The starting design is a 120-residue nanobody with no settled place on its target, the actin-binding protein profilin-1 from Caenorhabditis elegans: modelling finds no convincing way for the two to sit together. Every structure and every change in binding described here is computed rather than measured.

The target sequence: MSGWNAYIDTMTAAAPSIKRCAIVGAADGSVWARTEADNVFKASEEELKTFVALFNDVTQVPAKGADIEGVHYVVPRTEESLIFGKKENTGFFAVKTKSAVLIAVYEGPNEVAAQVRKAVESMQTYLNNAGY

The starting nanobody: EVQLVESGGGLVQPGGSLTLSCAASGFTFDDYALAWYRQAPGKKRELVAGISSGGDTVYMDSVKGRFTISRDNAKNSVYLQMNSLRAEDTAVYYCATPKPPPEGYGFDYWGQGTLVTVSS

Modelled complex:
């Protein structure tokens, strides 16, 4: 178990509606940690490389949407270091740190989405402050 | 001030069709995704269809092939064409768009809704 798995556990404990999540390298989408076992985060290396590259120009993302785990999401809007997507009763939040992208896939209404965003942004702040 | 005004709801027989319209104002319409949600009595609101600023679409599975979302940026309007309507499509339909940054969590602005009743 990598030391990065503890951060996965921290995010999922902070927002139980998170069903799957991952920490991936911002440069190449390499998986540093992910949810495992019954809730395996299943995205291909090529999908993740494409996904993290979206942070190179977040202003283009709402026009195209985003794909994670083979699922297409509408991206309602973006912020400088945040992309989120919606499909049916599910969604994702993704945030960029200095070195990584944190991805959380959740189920639930917009009220639940606020909890998920808070959990990933808290971890974003922590990792940025730690130099990652 | 953001305003979303739905219209086009009504009573229709099963198998029939309706077109819902949503007129938007108070924001830069071209830059924002729009969505249609619905809420039936005793149920949670659910995303029916979404359309990105560039025209990319998503649909809930039960309406795929029957409903079509579209937008007309010149008229600041989004539409939902509903065909082959079923009794389970009976709901209040809402047009939605996200709040401007930094406060949004998703599709946060909503209209008042328009009622669609599918009944023989």
């Amino acid at each position: 178990m990598s030391g990065w798995n503890a951060y996965i556990d921290t995010m999922t404990a902070a927002a139980p509606s998170i069903k799957r999540c991952a920490i991936v390298g911002a440069a190449d989408g390499s998986v540093w940690a992910r949810t495992e076992a019954d809730n395996v985060f299943k995205a291909s290396e090529e999908e993740l490389k494409t996904f993290v590259a979206l942070f190179n120009d977040v202003t283009q993302v709402p026009a195209k949407g985003a794909d994670i785990e083979g699922v297409h999401y509408v991206v309602p809007r973006t912020e400088e270091s945040l992309i989120f997507g919606k499909k049916e009763n599910t969604g994702f939040f993704a945030v960029k740190t200095k070195s990584a992208v944190l991805i959380a896939v959740y189920e639930g209404p917009n009220e639940v989405a606020a909890q998920v965003r808070k959990a990933v942004e808290s971890m974003q702040t922590y990792l940025n402050n730690a130099g990652y | 001030e953001v305003q979303l005004v739905e219209s086009g709801g009504g009573l229709v027989q099963p198998g029939g069709s309706l077109t819902l319209s949503c007129a938007a104002s108070g924001f830069t319409f071209d830059d924002y995704a729009l969505a249609w949600y619905r809420q039936a009595p005793g149920k949670k609101r659910e995303l029916v269809a979404g359309i990105s600023s560039g025209g990319d679409t998503v649909y809930m599975d039960s309406v795929k092939g029957r409903f079509t979302i579209s937008r007309d940026n010149a008229k600041n309007s989004v539409y939902l064409q509903m065909n082959s309507l079923r009794a389970e499509d009976t709901a209040v339909y809402y047009c939605a768009t996200p709040k401007p940054p930094p406060e949004g969590y998703g599709f946060d602005y909503w209209g008042q809704g328009t009622l669609v009743t599918v009944s023989s």

Residues are numbered sequentially along each chain, without an antibody numbering scheme.

## Serine to glycine in CDR2

How does S52->G affect the starting design? The variant is predicted to outperform it by a wide margin and becomes the best design so far.

The nanobody now has a defined pose, with G52 just brushing the target's P62 and V74. Glycine has no side chain and allows unusual backbone angles, so the likely benefit is that CDR2 can settle closer to the target.

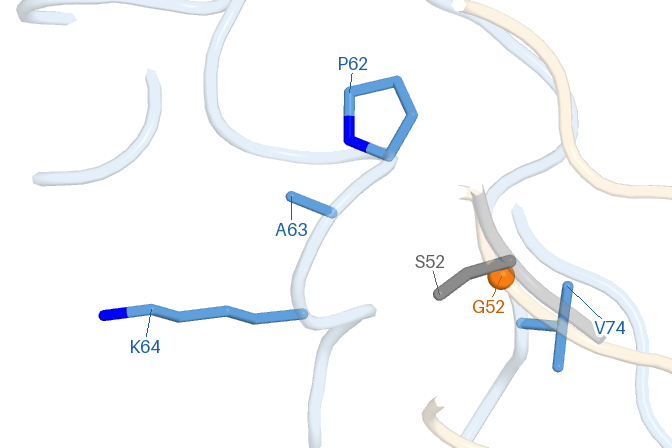
S52->G near target residues P62, A63, K64 and V74, with the old side chain in gray, the new residue in orange and the target's residues in blue. Dashes in these pictures mark polar contacts in a single prediction; the text follows the consensus of the predictions, so the two can differ.

## Swaps across CDR1 and CDR3

Is a variant with A33->L, Y105->V and D108->Y likely to gain or lose affinity? It is predicted to lose a great deal, and the swaps are dropped.

Before the change, the binder's A33 rests on target P76, their backbones hydrogen-bonded. Y105 lies against the target's helix at A113, A114 and R117, and D108 grazes its N110. Afterward there is no reliable pose. Leucine may crowd the backbone pairing, and valine cannot cover a helix as a ring does, but no single swap can be blamed.

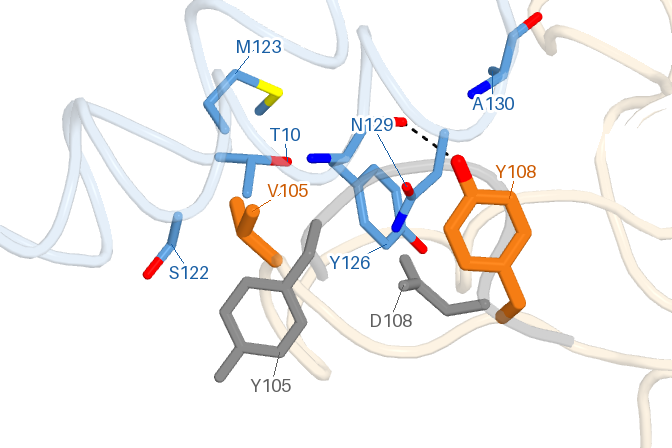
Y105->V and D108->Y, with the old binder laid onto the new pose, near target residues including S122, M123 and Y126.

## Serine at 52, with CDR3 swaps

Which binds more tightly, the best design so far or a variant with G52->S, T97->A and P102->T? The best design so far is predicted to bind much more tightly, and it stays.

The variant has no dependable pose. The binder's P102 had a backbone hydrogen bond to target R117, while T97 had no lasting contact. Serine at 52 is the natural suspect, since the unsettled starting design has it too, though losing a rigid proline could contribute.

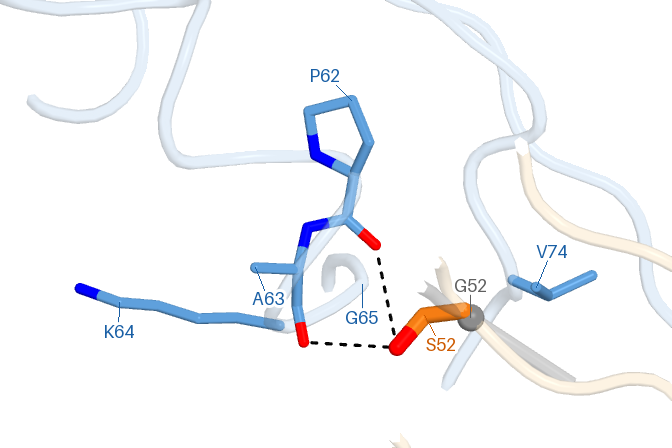
G52->S beside target residues P62, A63, K64, G65 and V74.

## Two leucines and a lysine

Do I51->L, S53->L and P101->K enhance affinity, reduce it or leave it alone? They sharply reduce predicted affinity and are discarded.

In the best design so far, I51 skims target V74, S53 hydrogen-bonds to the backbone of target P62 and A63, and P101 leans on target R77 and E79. With the swaps, the pose becomes uncertain. Leucine at 53 trades a small hydroxyl-bearing side chain for greasy bulk, and lysine brings positive charge toward target R77. Either could plausibly hurt.

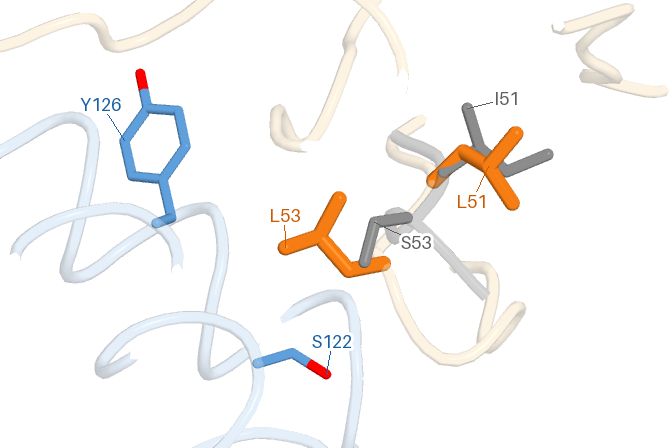
S53->L and I51->L, with the old binder laid onto the new pose, near target residues S122 and Y126.

## Three swaps along CDR3

How does a variant with T97->A, P100->E and Y109->S rank? Its modelled binding is stronger, making it the best design so far.

The contacts do little to explain this. Binder positions 97 and 109 have no stable contact before or after, and V58 loses its packing against target K87. Like the proline it replaces, E100 only grazes target R77. Their opposite charges may help, but that swap is never tested alone.

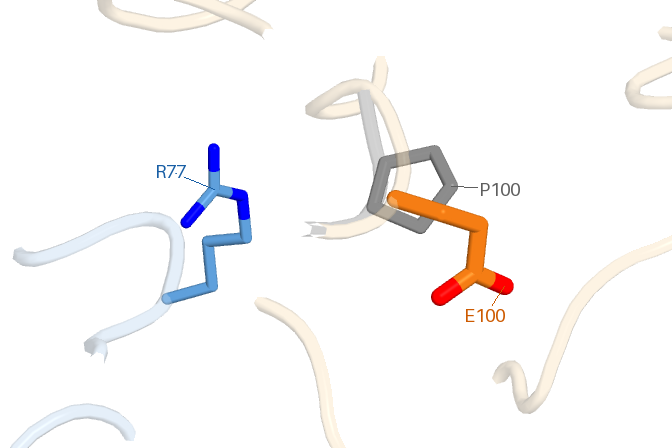
P100->E beside target residue R77.

## Two prolines and a leucine

Are L34->M, P101->T and P102->G good or bad for binding? Neither, by prediction, so they are not kept.

T101 gives up the proline's packing against target R77 and E79, and the backbone hydrogen bond at binder position 102 moves from target R117 to R77. The binder's L47 and S53 also lose packing, while position 34 stays out of steady contact. Meanwhile its E103 gains a salt bridge with target R117, though it also approaches the target's like-charged E121. The gains and losses may cancel.

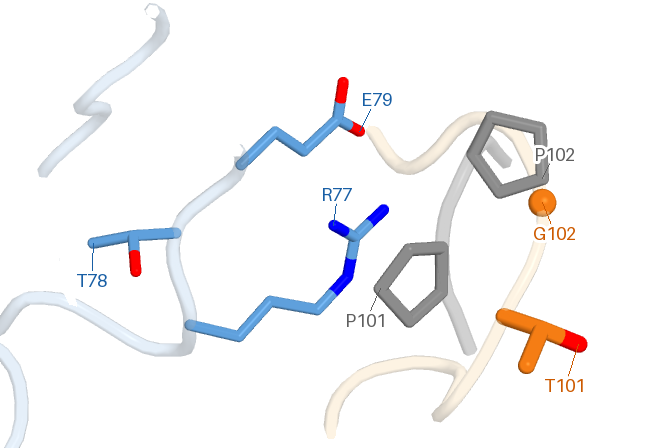
P102->G and P101->T near target residues R77, T78 and E79.

## Threonine at 31, valine at 51

What do D31->T and I51->V do to binding? The variant is predicted to match the best design so far, which stays in place.

The binder's D31 lightly touches target P62, and threonine adds only a glancing contact with target P76. Valine at 51 skims target V74 just as isoleucine does. Neither position seems to bear much load.

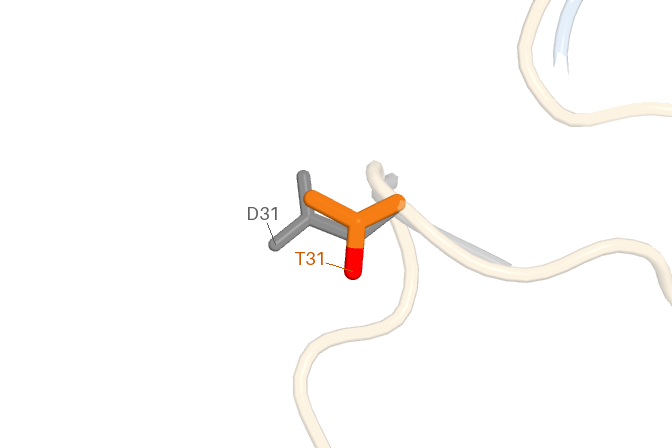
D31->T, with no target residue close enough to draw.

## An extra methyl at 53

Does S53->T gain or lose affinity? Predicted affinity holds, and the swap is not adopted here.

Threonine keeps serine's hydroxyl and its contacts: packing and a backbone pairing with target P62, plus a hydrogen bond to the backbone of target A63. Elsewhere, the binder's D108 gains a hydrogen bond to target N110, L47 loses its packing on target K86 and K87, and P102 loses its bond to target R117.

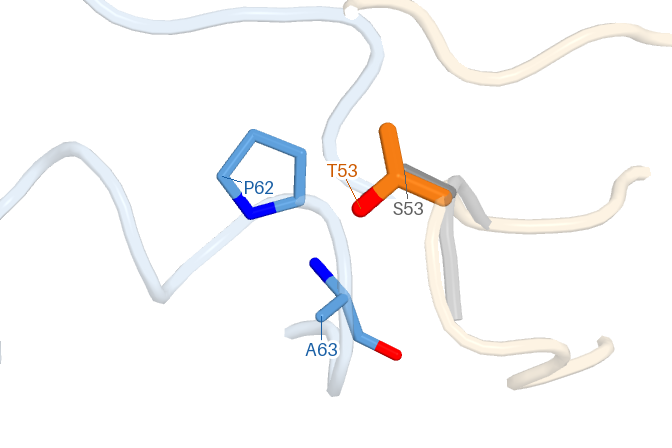
S53->T beside target residues P62 and A63.

## Removing a charge in CDR1

Which binds more tightly, the D30->N variant or the best design so far? They look equivalent in the prediction, so D30 stays.

Neither the acid nor the amide holds a contact with the target. Farther off, the binder's D108 gains a hydrogen bond to target N110, while D61 loses its salt bridge with target K87.

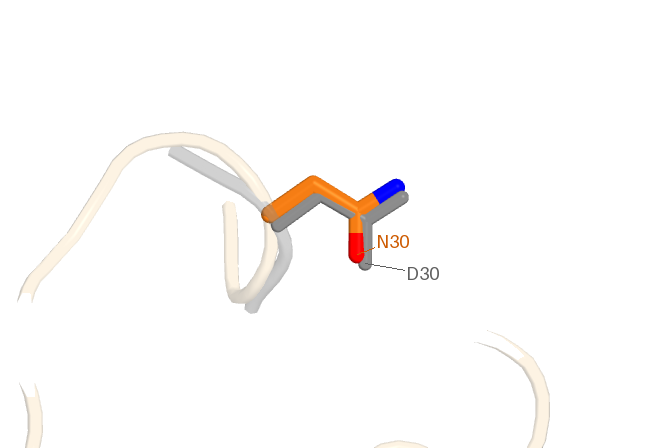
D30->N, with no target residue within drawing range.

## Positions 51, 53 and 109

Is the combination of I51->V, S53->T and S109->Y enhancing, reducing or neutral? It is predicted to enhance affinity and becomes the best design so far.

Locally, little changes. V51 still skims target V74, T53 keeps serine's contacts with target P62 and A63, and the restored Y109 has no lasting partner. However, the binder's V58 packs against target K87 again. That contact vanished in the variant that removed Y109, hinting at an indirect link. Because S53->T was neutral alone and I51->V was neutral alongside D31->T, the gain may come from the tyrosine or from the combination.

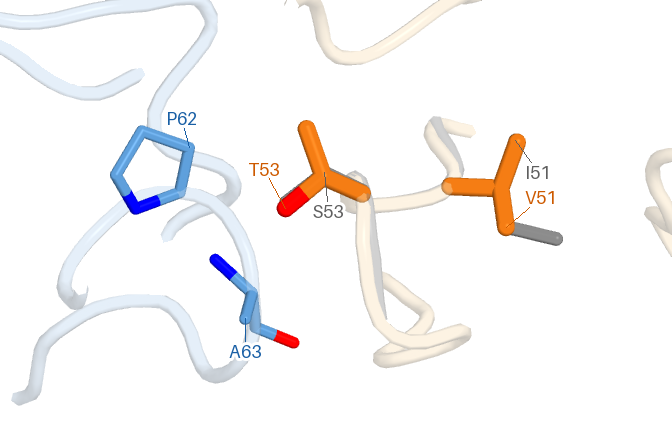
S53->T and I51->V near target residues P62 and A63.

## Larger side chains at 33, 52 and 53

Where does a variant with A33->M, G52->V and T53->E rank? Its predicted binding is far weaker, and it is set aside.

No trustworthy pose remains. The replaced residues sit close to the target: A33 pairs backbones with its P76, T53 does so with its P62, and G52 lies by its P62 and V74. Larger side chains probably force the chains apart, and glutamate cannot donate threonine's hydroxyl hydrogen bond. Their separate effects are unknown.

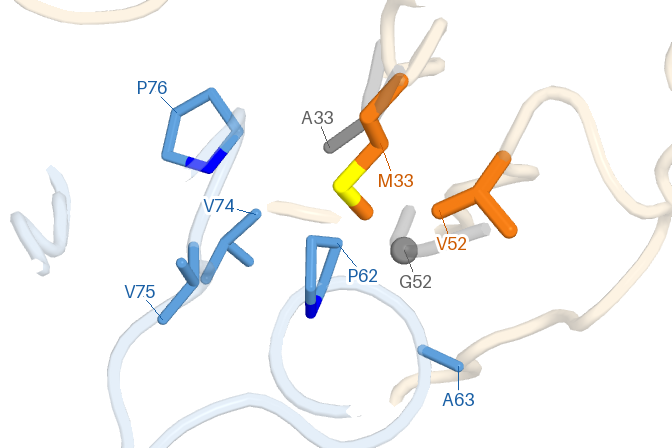
A33->M and G52->V near target residues P62, A63, V74, V75 and P76.

## Asparagine at 30, alanine at 54

Are D30->N and G54->A good or bad for binding? The prediction says neither, and the best design so far stands.

The binder's G54 brushes target P62 and A63, whereas alanine, with its added methyl, packs against A63. Position 30 still has no steady partner, and the binder's D61 loses a backbone hydrogen bond to target E88.

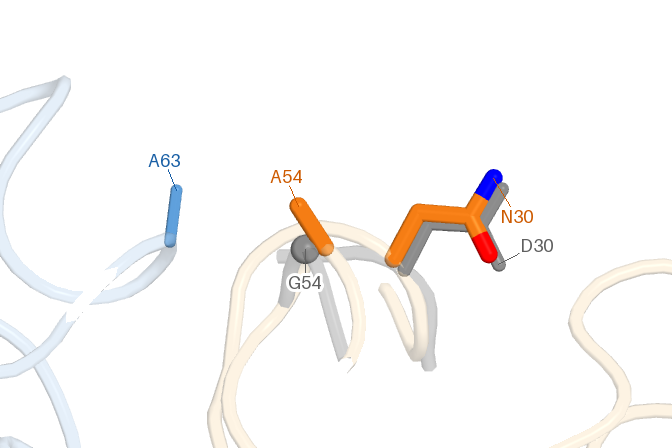
G54->A and D30->N, with target residue A63.

## Methionine at 34, alanine at 54

How do L34->M and G54->A affect the binder? The variant is expected to match the best design so far and is not carried forward.

A54 again rests against target A63. Neither leucine nor methionine at binder position 34 engages the target, and either hydrophobic side chain appears acceptable there.

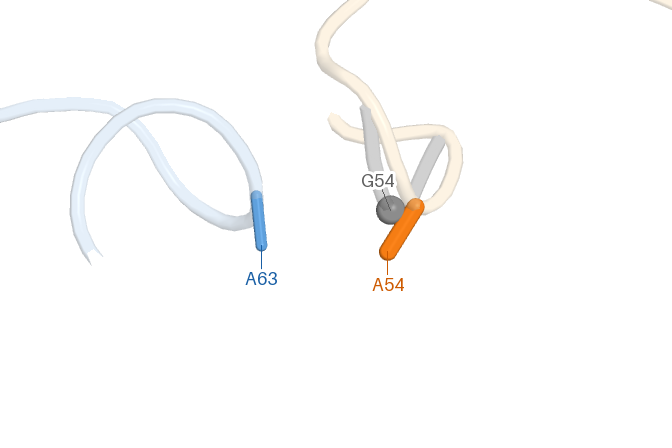
G54->A beside target residue A63.

## Alanine at 54 alone

Does G54->A by itself gain or lose affinity? Computed affinity stays about level, so glycine remains.

The packing against target A63 appears once more. There seems to be room for a methyl here, but filling that room brings no clear reward.

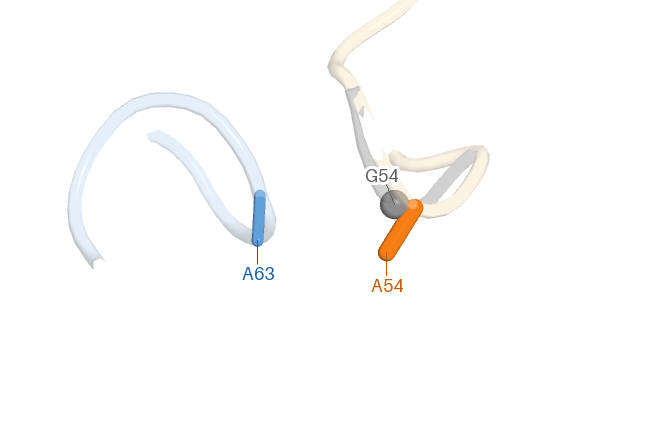
The single swap G54->A, with target residue A63.

## Asparagine at 30 alone

Which binds more tightly now, the D30->N variant or the best design so far? They are predicted to be equivalent, and the swap is left out.

Binder position 30 makes no stable contact with either side chain, which fits its apparent indifference to charge.

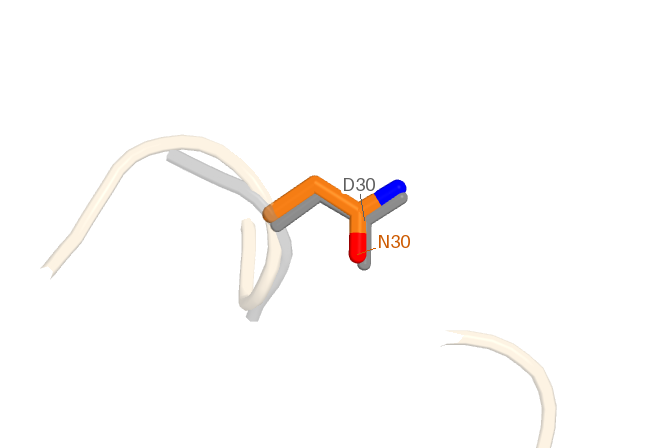
D30->N, with no target residue near enough to show.

## What profilin-1 wants from a binder

The best design overall carries I51->V, S52->G, S53->T, T97->A and P100->E. It has a confidently modelled interface and is predicted to bind far better than the start.

Its sequence: EVQLVESGGGLVQPGGSLTLSCAASGFTFDDYALAWYRQAPGKKRELVAGVGTGGDTVYMDSVKGRFTISRDNAKNSVYLQMNSLRAEDTAVYYCAAPKEPPEGYGFDYWGQGTLVTVSS

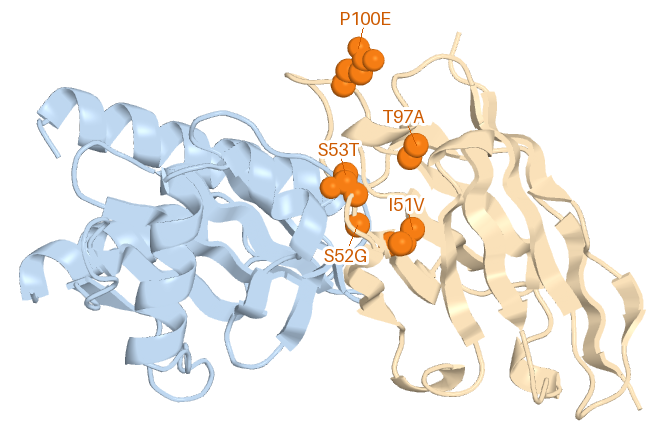
The whole final complex, with the target in pale blue, the binder in pale orange and side chains that differ from the start as orange spheres.

The predictions favor small residues where the binder approaches the target's P62, V74 and P76. Glycine at 52 has the clearest support. Alanine at 33 and serine or threonine at 53 provide close backbone pairing, and position 54 accepts glycine or alanine.

In CDR3, the favored design lays aromatic rings on the target: Y105 against its A113, A114 and R117, and F107 against its V74, P76 and K86. The loop's backbone hydrogen-bonds to target R77 and R117. The binder's D56 and V58 meet the target strand around H72, while framework residues L47, M60 and D61 cover its K86 to E88. Those CDR2 and framework positions, like F107, are never swapped, so their preferences are untested.

The predictions disfavor variants that add bulk at 33 or 52, put leucine or glutamate at 53, or remove the ring at 105, although apart from serine at 52 these warnings come from combined swaps. The mild swaps tried at 30, 31 and 34 appear to offer little either way.